# Side-chain replacements in a minibinder against a MerR family regulator

An arginine stood out among the methionines and other hydrophobic residues of the largely helical binding site on the target, a bacterial MerR family transcriptional regulator. All structures and binding effects described here were computed predictions, not experimental findings.

Target sequence: MANTHKGKPLFMISVVSEMLDIHPQTLRLYEREGLIVPSRTEGNTRLYSEEDIERLRTILSLTRDLGVNLAGVEVILSMRDKMEQMQRVMMEMMNYIQSHMAREAENAKTNSGSSLVRASKGDLVKAED

Starting 63-residue minibinder: MEDKEKYLDDEESKEIYRKLLRRAEKDPIFGFLLEEQFKRLKKRGINNISAKLLVYYIYFIMQ

This is the structural model for those sequences.
């Protein structure tokens, strides 16, 4: 594995240890517990991405600042990821609705040549489910 | 915790946001999750609609 992938930097364990003020054995523990999964070189050397480092900063905040044990960290991070997934789905649905309504208005003008007068109440979409 | 009330344009959503802040004071883990969600929303482009959706969804889902 190259030290950079698509131009993104990768960091060795010694660099991450110094950056985050964390012992390398603690980083290995986090890996054994499945909290982080760094990539490996051909020589089996761990490489941490920027995303891995951000995840490590979050783990340290939960353990050092909030006193959460490692099992709790796993639960909290899973909850965070599920909440983020829900937020993305809600935003995608909103974007789809806005785009769909714009295309429907454009198609109606093209197809009929007659305009449909919208009600003054502004009801735009029927909810099916 | 940064004040996100400025992104909310109506009193109902502001009141709900204040309830979330009060819960965050009693529950630091809830506060962490709330902050993380706003941080990620801000990266995607926060406005009054997206802020309101986030506040309502956290309030109703994390009862």
């Amino acid at each position: 594995m190259a030290n950079t992938h698509k131009g993104k930097p990768l960091f060795m364990i010694s660099v991450v240890s110094e950056m985050l003020d964390i012992h390398p054995q603690t980083l290995r523990l986090y890996e054994r517990e499945g909290l982080i999964v760094p990539s490996r070189t051909e020589g089996n050397t761990r490489l941490y991405s920027e995303e891995d480092i951000e995840r490590l900063r979050t783990i340290l905040s939960l353990t050092r600042d909030l006193g959460v044990n490692l099992a709790g960290v796993e639960v909290i991070l899973s909850m965070r990821d599920k909440m983020e997934q829900m937020q993305r789905v809600m935003m995608e649905m909103m974007n789809y609705i806005q785009s769909h309504m714009a295309r429907e208005a454009e198609n109606a003008k093209t197809n009929s040549g007659s305009s449909l007068v919208r009600a003054s109440k502004g009801d735009l979409v029927k909810a099916e489910d | 915790m940064e004040d996100k009330e400025k992104y909310l344009d109506d009193e109902e959503s502001k009141e709900i946001y204040r309830k979330l802040l009060r819960r965050a004071e009693k529950d630091p883990i809830f506060g962490f999750l709330l902050e993380e969600q706003f941080k990620r929303l801000k990266k995607r482009g926060i406005n009054n609609i997206s802020a309101k959706l986030l506040v309502y969804y956290i309030y109703f889902i994390m009862q």

The binder's second helix ran from a hydrophobic patch around target Ile76, past Arg80, to Gln87. Its third helix lay along a row of target methionines.

## 1. Glutamine 37 to methionine

Binder Gln37, in the second helix, touched target Met83 and hydrogen-bonded to Gln87 and the Arg80 backbone. With methionine introduced, binding was predicted to weaken. The variant could not be placed reliably, perhaps because methionine lacks the amide that made those bonds.

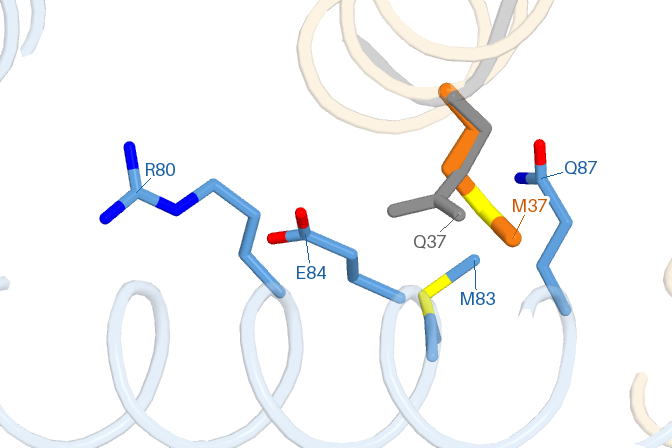
Glutamine 37 (gray) to methionine (orange), overlaid on the earlier pose, with target Arg80, Met83 and Gln87 in blue. These views use one predicted model apiece and draw its polar contacts as dashes; some don't hold up in repeat predictions, and the text doesn't count them.

## 2. Glutamine 37 to valine

Valine replaced the same hydrogen-bonding glutamine beside target Met83. This variant was expected to lose affinity, so the starting design stayed. Its contacts were uncertain, but a short, nonpolar side chain presumably left the polar partners unsatisfied.

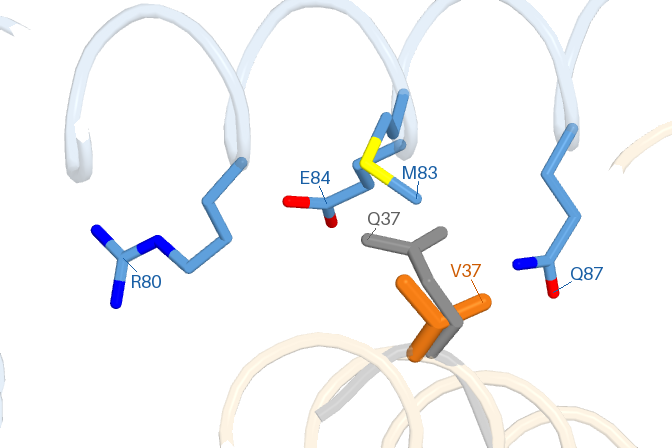
Glutamine 37 to valine, overlaid on the earlier pose beside target Arg80, Met83 and Gln87.

## 3. Tyrosine 57 to phenylalanine

Binder Tyr57, in the third helix, lay against target Met83, Met86 and Met90 and hydrogen-bonded to the Met83 backbone. The prediction for phenylalanine was better binding, and it was carried forward.

The ring kept all three methionines and added target Gln87, suggesting that this greasy surface had little use for a hydroxyl. Binder Arg44 shifted its packing from target Gln87 to Arg88, and binder Gln37 lost its bond to Gln87.

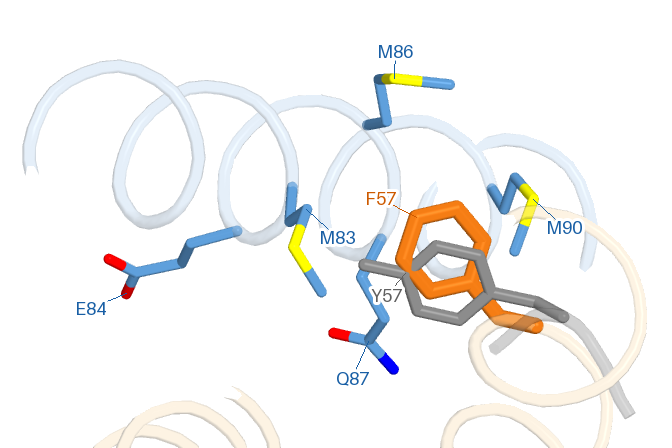
Tyrosine 57 to phenylalanine, with target Met83, Met86, Gln87 and Met90.

## 4. Replacements at 29, 37, 44 and 52

This variant changed isoleucine 29 to valine, glutamine 37 to phenylalanine, arginine 44 to tyrosine and lysine 52 to phenylalanine. On the target, the isoleucine had touched Ile76, the glutamine Met83 and nearby backbone, and the arginine Glu84, Gln87 and Arg88. The lysine had no lasting partner.

Affinity was estimated to be far lower than that of the best design so far. No dependable complex emerged. Losing Gln37 may have contributed, but its effect was not isolated.

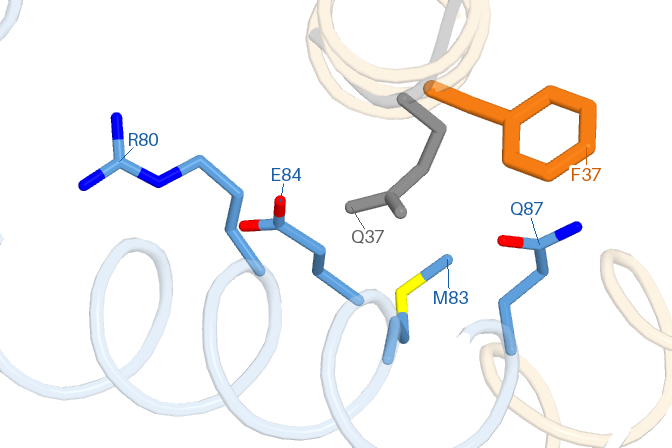
Glutamine 37 to phenylalanine, overlaid on the earlier pose near target Arg80, Met83 and Glu84.

## 5. Leucine 33 to tyrosine

Binder Leu33, in the second helix, rested on target Arg80 and Met83. With tyrosine there, modelled binding weakened greatly. The binder's position became uncertain, possibly because the ring was too large for the space.

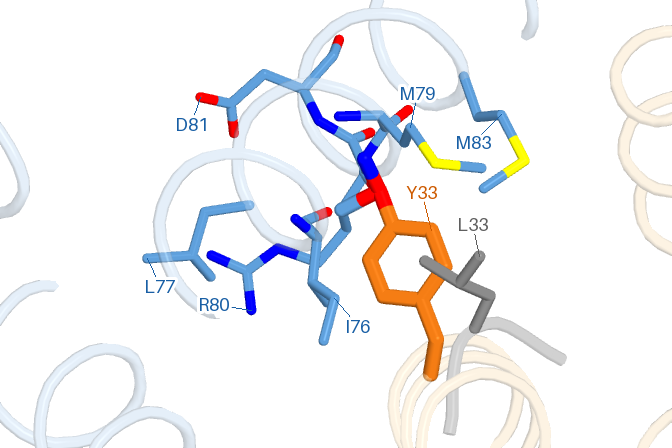
Leucine 33 to tyrosine, with target Ile76, Met79, Arg80 and Met83.

## 6. Arginine 40 to lysine

Binder Arg40, in the second helix, formed salt bridges with target Asp81 and Glu84 while lying near the like-charged Arg80. The lysine variant was predicted to lose much of its affinity. It gave no trustworthy structure, and since lysine retains the charge, the contacts offered no clear explanation.

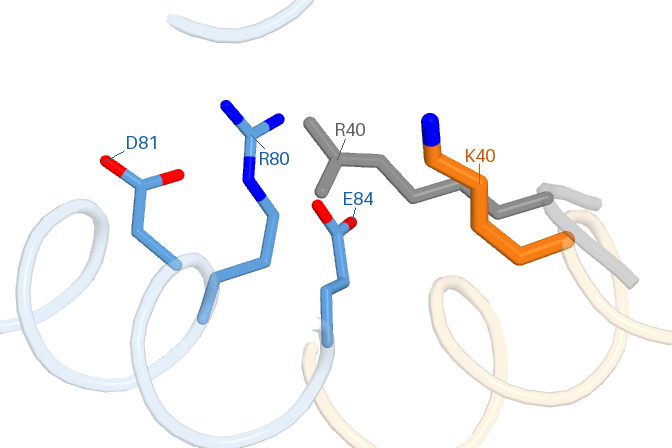
Arginine 40 to lysine, with target Arg80, Asp81 and Glu84.

## 7. Phenylalanine 32 to serine

Binder Phe32, in the second helix, covered target Thr58, Leu62, Ile76 and Leu77. The computed result for serine was far worse binding. No binding mode could be settled on, probably because a small polar side chain could not fill this hydrophobic patch.

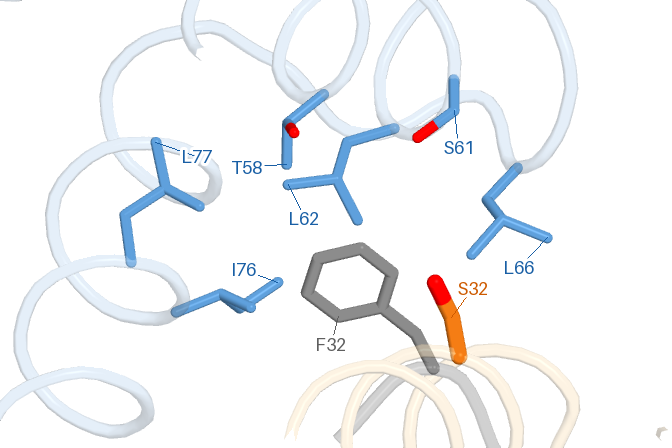
Phenylalanine 32 to serine, overlaid on the earlier pose against target Thr58, Leu62, Ile76 and Leu77.

## 8. Glutamine 37 to tryptophan

Binder Gln37 now touched target Met83 and bonded to the backbone of Arg80 and Glu84. With tryptophan, estimated affinity fell far below that of the best design so far. The placement was unreliable, and the bulky ring probably could not reproduce the amide's bonds.

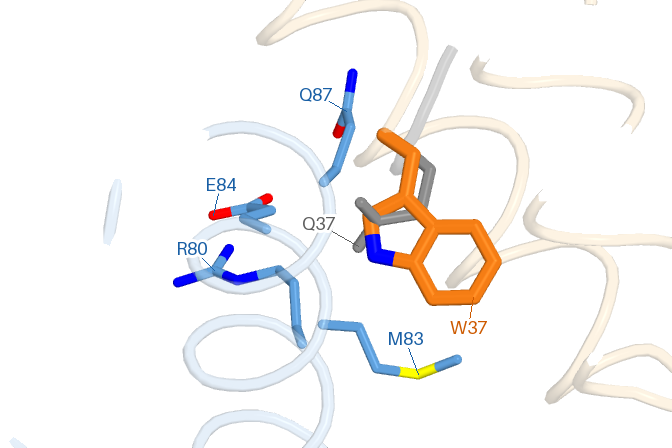
Glutamine 37 to tryptophan, with target Arg80, Met83 and Glu84.

## 9. Replacements at 22, 40, 44 and 49

This variant changed arginine 22 to glutamate, arginine 40 to valine, arginine 44 to tyrosine and isoleucine 49 to glutamate. Binder Arg40 and Arg44 had both formed salt bridges with target Glu84. Binder Arg22, in the first helix, had no regular contact, and Ile49, in the third, grazed target Met91. With all four introduced, binding was predicted to improve, and they were kept.

Val40 rested on target Glu84 and Tyr44 on target Arg88, while Glu49 brushed target Gln98 and Glu22 remained unengaged. Binder Gln37 regained its bond to target Gln87, and binder Leu53 met target Met94. Removing positive charges near target Arg80 and Arg88 may have outweighed the lost salt bridges, though no single replacement could be credited.

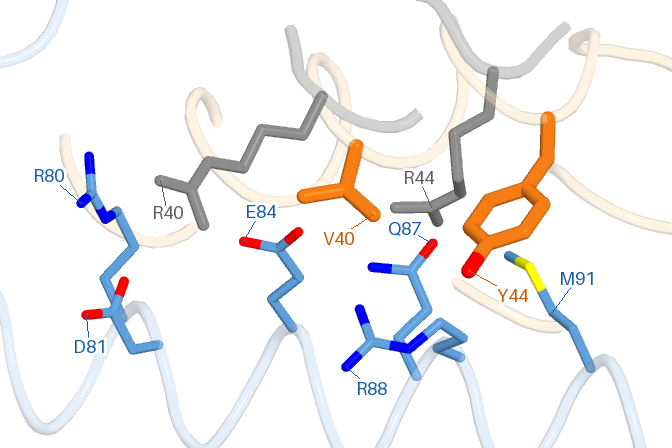
Arginine 40 to valine and arginine 44 to tyrosine, with target Arg80, Glu84 and Arg88.

## 10. Lysine 43 to glutamate

Binder Lys43, late in the second helix, had no consistent target contact at this stage. The glutamate variant was predicted to gain greatly in affinity and became the best design so far.

Glu43 formed a salt bridge with target Arg88, so the charge reversal probably helped secure this end of the helix. Binder Val40 also reached that arginine. New hydrogen bonds joined the binder's Leu41 backbone to target Gln87 and its Tyr44 to target Glu92, although its Gln37 released the target's Glu84 backbone.

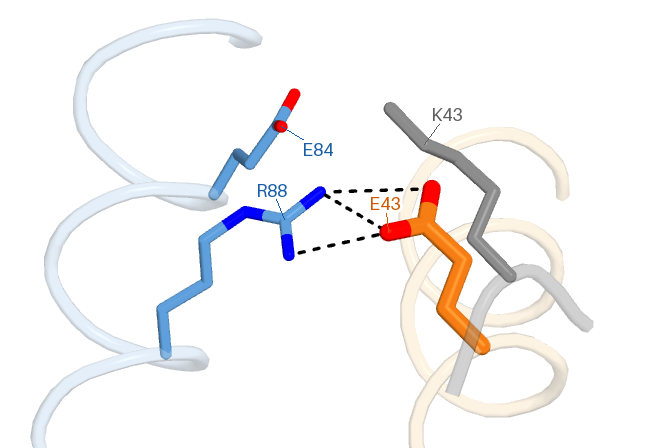
Lysine 43 to glutamate, with target Glu84 and Arg88.

## 11. Glutamine 37 to leucine

Binder Gln37 now lay on target Met83 and bonded to Gln87 through both backbone and side chain. The prediction for leucine was far worse binding. The complex was poorly defined, suggesting that similar bulk was no substitute for the amide.

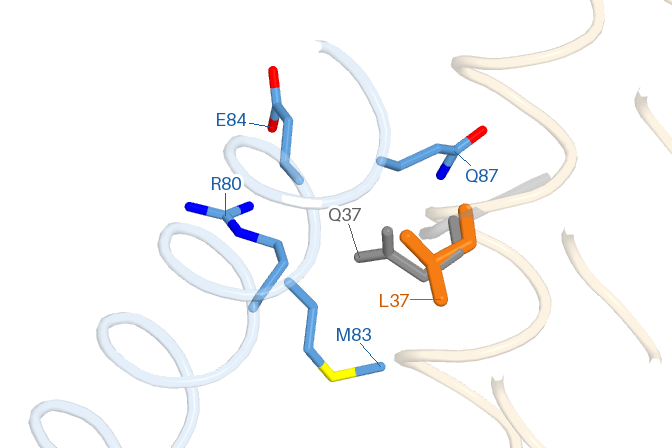
Glutamine 37 to leucine, overlaid on the earlier pose beside target Met83 and Gln87.

## 12. Tyrosine 44 to glutamate

Binder Tyr44 lay across target Arg88, Met91 and Glu92, hydrogen-bonding to the last. The glutamate variant's affinity was estimated to be lower than that of the best design so far. Glu44 formed a salt bridge with target Arg88, and binder Gln37 recovered its bond to the target's Glu84 backbone, but these apparently did not repay the loss of tyrosine's broad contact.

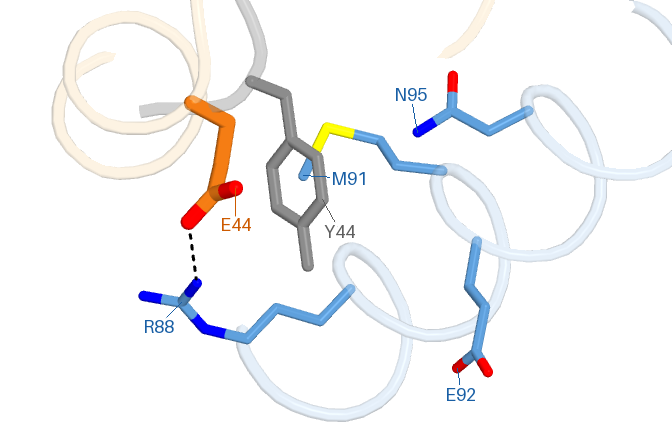
Tyrosine 44 to glutamate, with target Arg88, Met91 and Glu92.

## 13. Isoleucine 29 to leucine

Binder Ile29, early in the second helix, touched target Val68 and Ile76. With leucine introduced, binding was expected to weaken sharply. The new contacts could not be established. As the two residues are isomers, the position of the branch may have mattered.

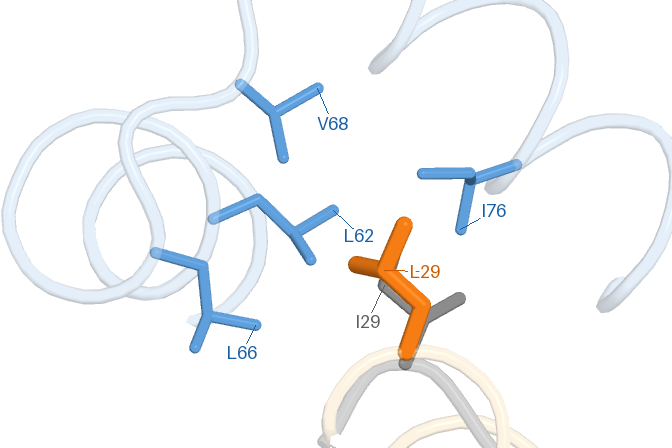
Isoleucine 29 to leucine, with target Leu62, Leu66, Val68 and Ile76.

## 14. Replacements at 29, 37, 44 and 62

This variant changed isoleucine 29 to valine, glutamine 37 to arginine, tyrosine 44 to lysine and methionine 62 to glutamine. The first three had made the contacts just described, and Met62, in the third helix, had touched target Met79 and Met83.

A large loss of affinity was predicted, with no credible arrangement of the complex. Lost packing and added positive charge near the target's arginines were plausible causes that could not be separated.

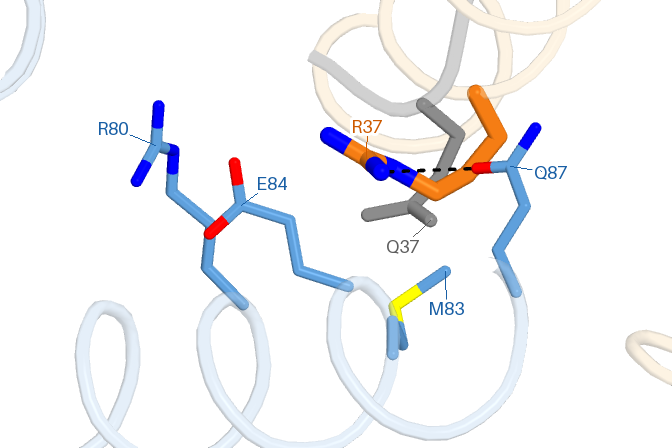
Glutamine 37 to arginine, with target Arg80, Met83, Glu84 and Gln87.

## 15. Alanine 51 to leucine

Binder Ala51, in the third helix, made no persistent contact with the target. The computed result for leucine was better binding, and it was carried forward. Leu51 found no partner either, so the contacts did not explain the gain. It may have steadied the binder's own fold.

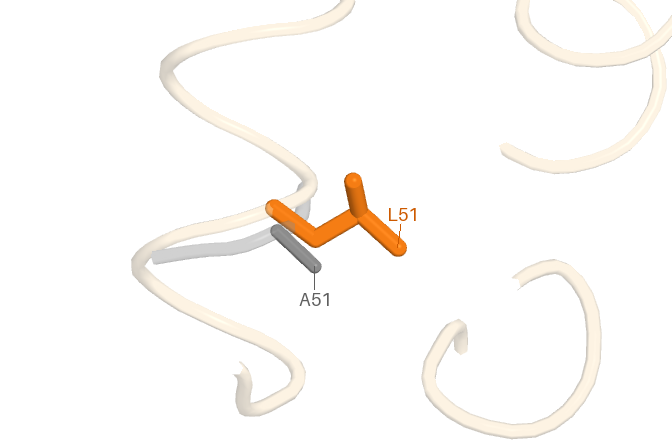
Alanine 51 to leucine, with no target residue near enough to be drawn.

## 16. Replacements at 29, 32, 33 and 44

This variant changed isoleucine 29 to methionine, phenylalanine 32 to valine, leucine 33 to isoleucine and tyrosine 44 to valine. The first three had covered the target around Ile76 and Arg80, and the tyrosine had spanned Arg88, Met91 and Glu92.

Estimated affinity was far lower than that of the best design so far, and the binder had no reliable position. Losing two aromatic rings may have been costly, though no replacement was isolated.

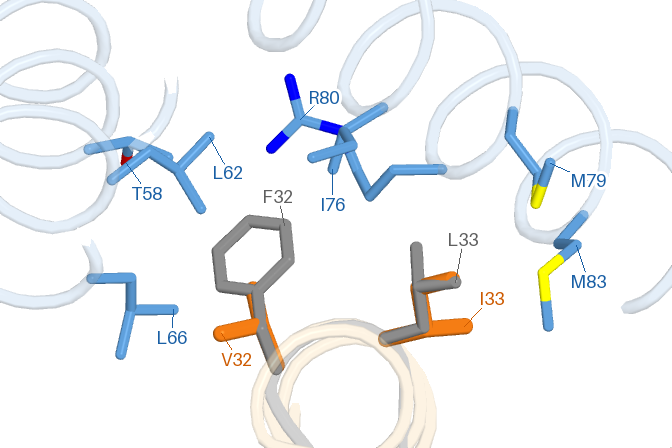
Phenylalanine 32 to valine and leucine 33 to isoleucine, overlaid on the earlier pose near target Leu62, Ile76, Arg80 and Met83.

## 17. Glutamate 36 to aspartate

Binder Glu36, in the second helix, lay against target Arg80 in a salt bridge. With aspartate introduced, predicted binding stayed about the same, and glutamate was retained. The shorter Asp36 still touched target Arg80 but lost the bridge and met the like-charged Glu84. The bridge may have been dispensable, or a new bond from binder Gln37 to the target's Met83 backbone may have compensated.

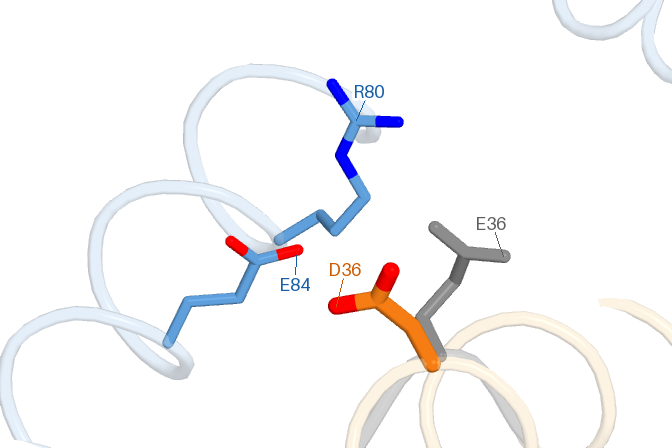
Glutamate 36 to aspartate, with target Arg80 and Glu84.

## 18. Leucine 33 to glutamine

Binder Leu33 sat against target Met79, Arg80 and Met83. The glutamine variant was expected to roughly keep the affinity of the best design so far and was not adopted. Gln33 touched target Arg80 and hydrogen-bonded to the Ile76 backbone, while binder Phe32 left that arginine. The new bond may have offset the lost methionine contacts.

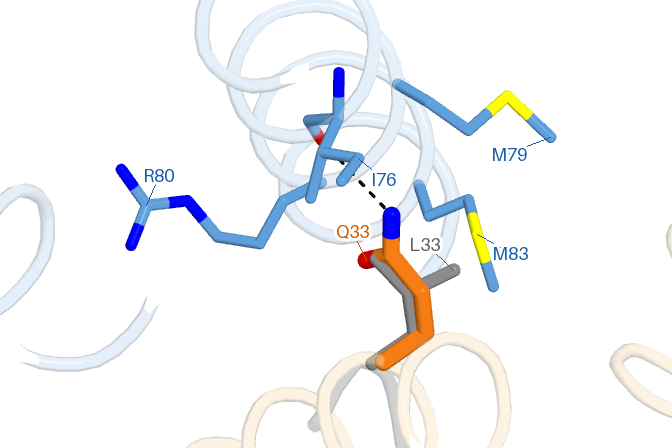
Leucine 33 to glutamine, with target Ile76, Met79, Arg80 and Met83.

## The final design and what the target favored

The best design overall was variant 15, which also carried the replacements from variants 3, 9 and 10. It was predicted to bind far better than the start, with a confidently modelled interface.

Final sequence: MEDKEKYLDDEESKEIYRKLLERAEKDPIFGFLLEEQFKVLKEYGINNESLKLLVYFIYFIMQ

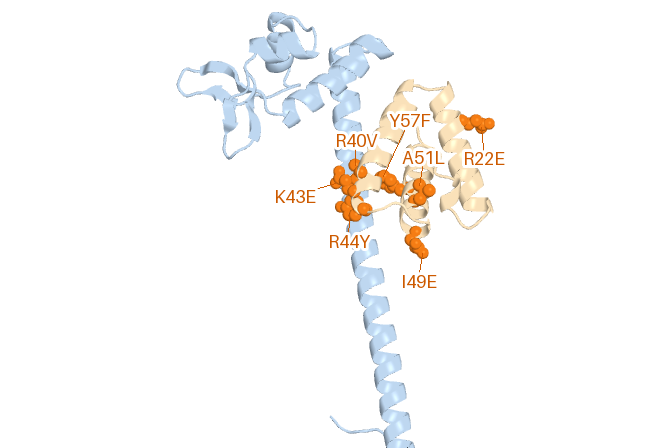
The final complex, with the target pale blue, the binder pale orange and side chains that differ from the start as orange spheres.

At the patch around target Ile76, the predictions favored binder Ile29 and the aromatic Phe32. In the center they favored the amide of binder Gln37 beside target Gln87, and the nonpolar ring of binder Phe57 on target Met86 and Met90. Around target Arg88 they favored an acid at binder position 43 and tyrosine at 44. Binder Val40 was supported only as part of a group, and Leu51 helped without steady target contact.

Binder position 33 tolerated a polar residue of similar size, and position 36 a shorter acid. The predictions argued against every replacement tried for Gln37, and against leucine at 29, serine at 32, tyrosine at 33, lysine at 40 or 43, and glutamate at 44.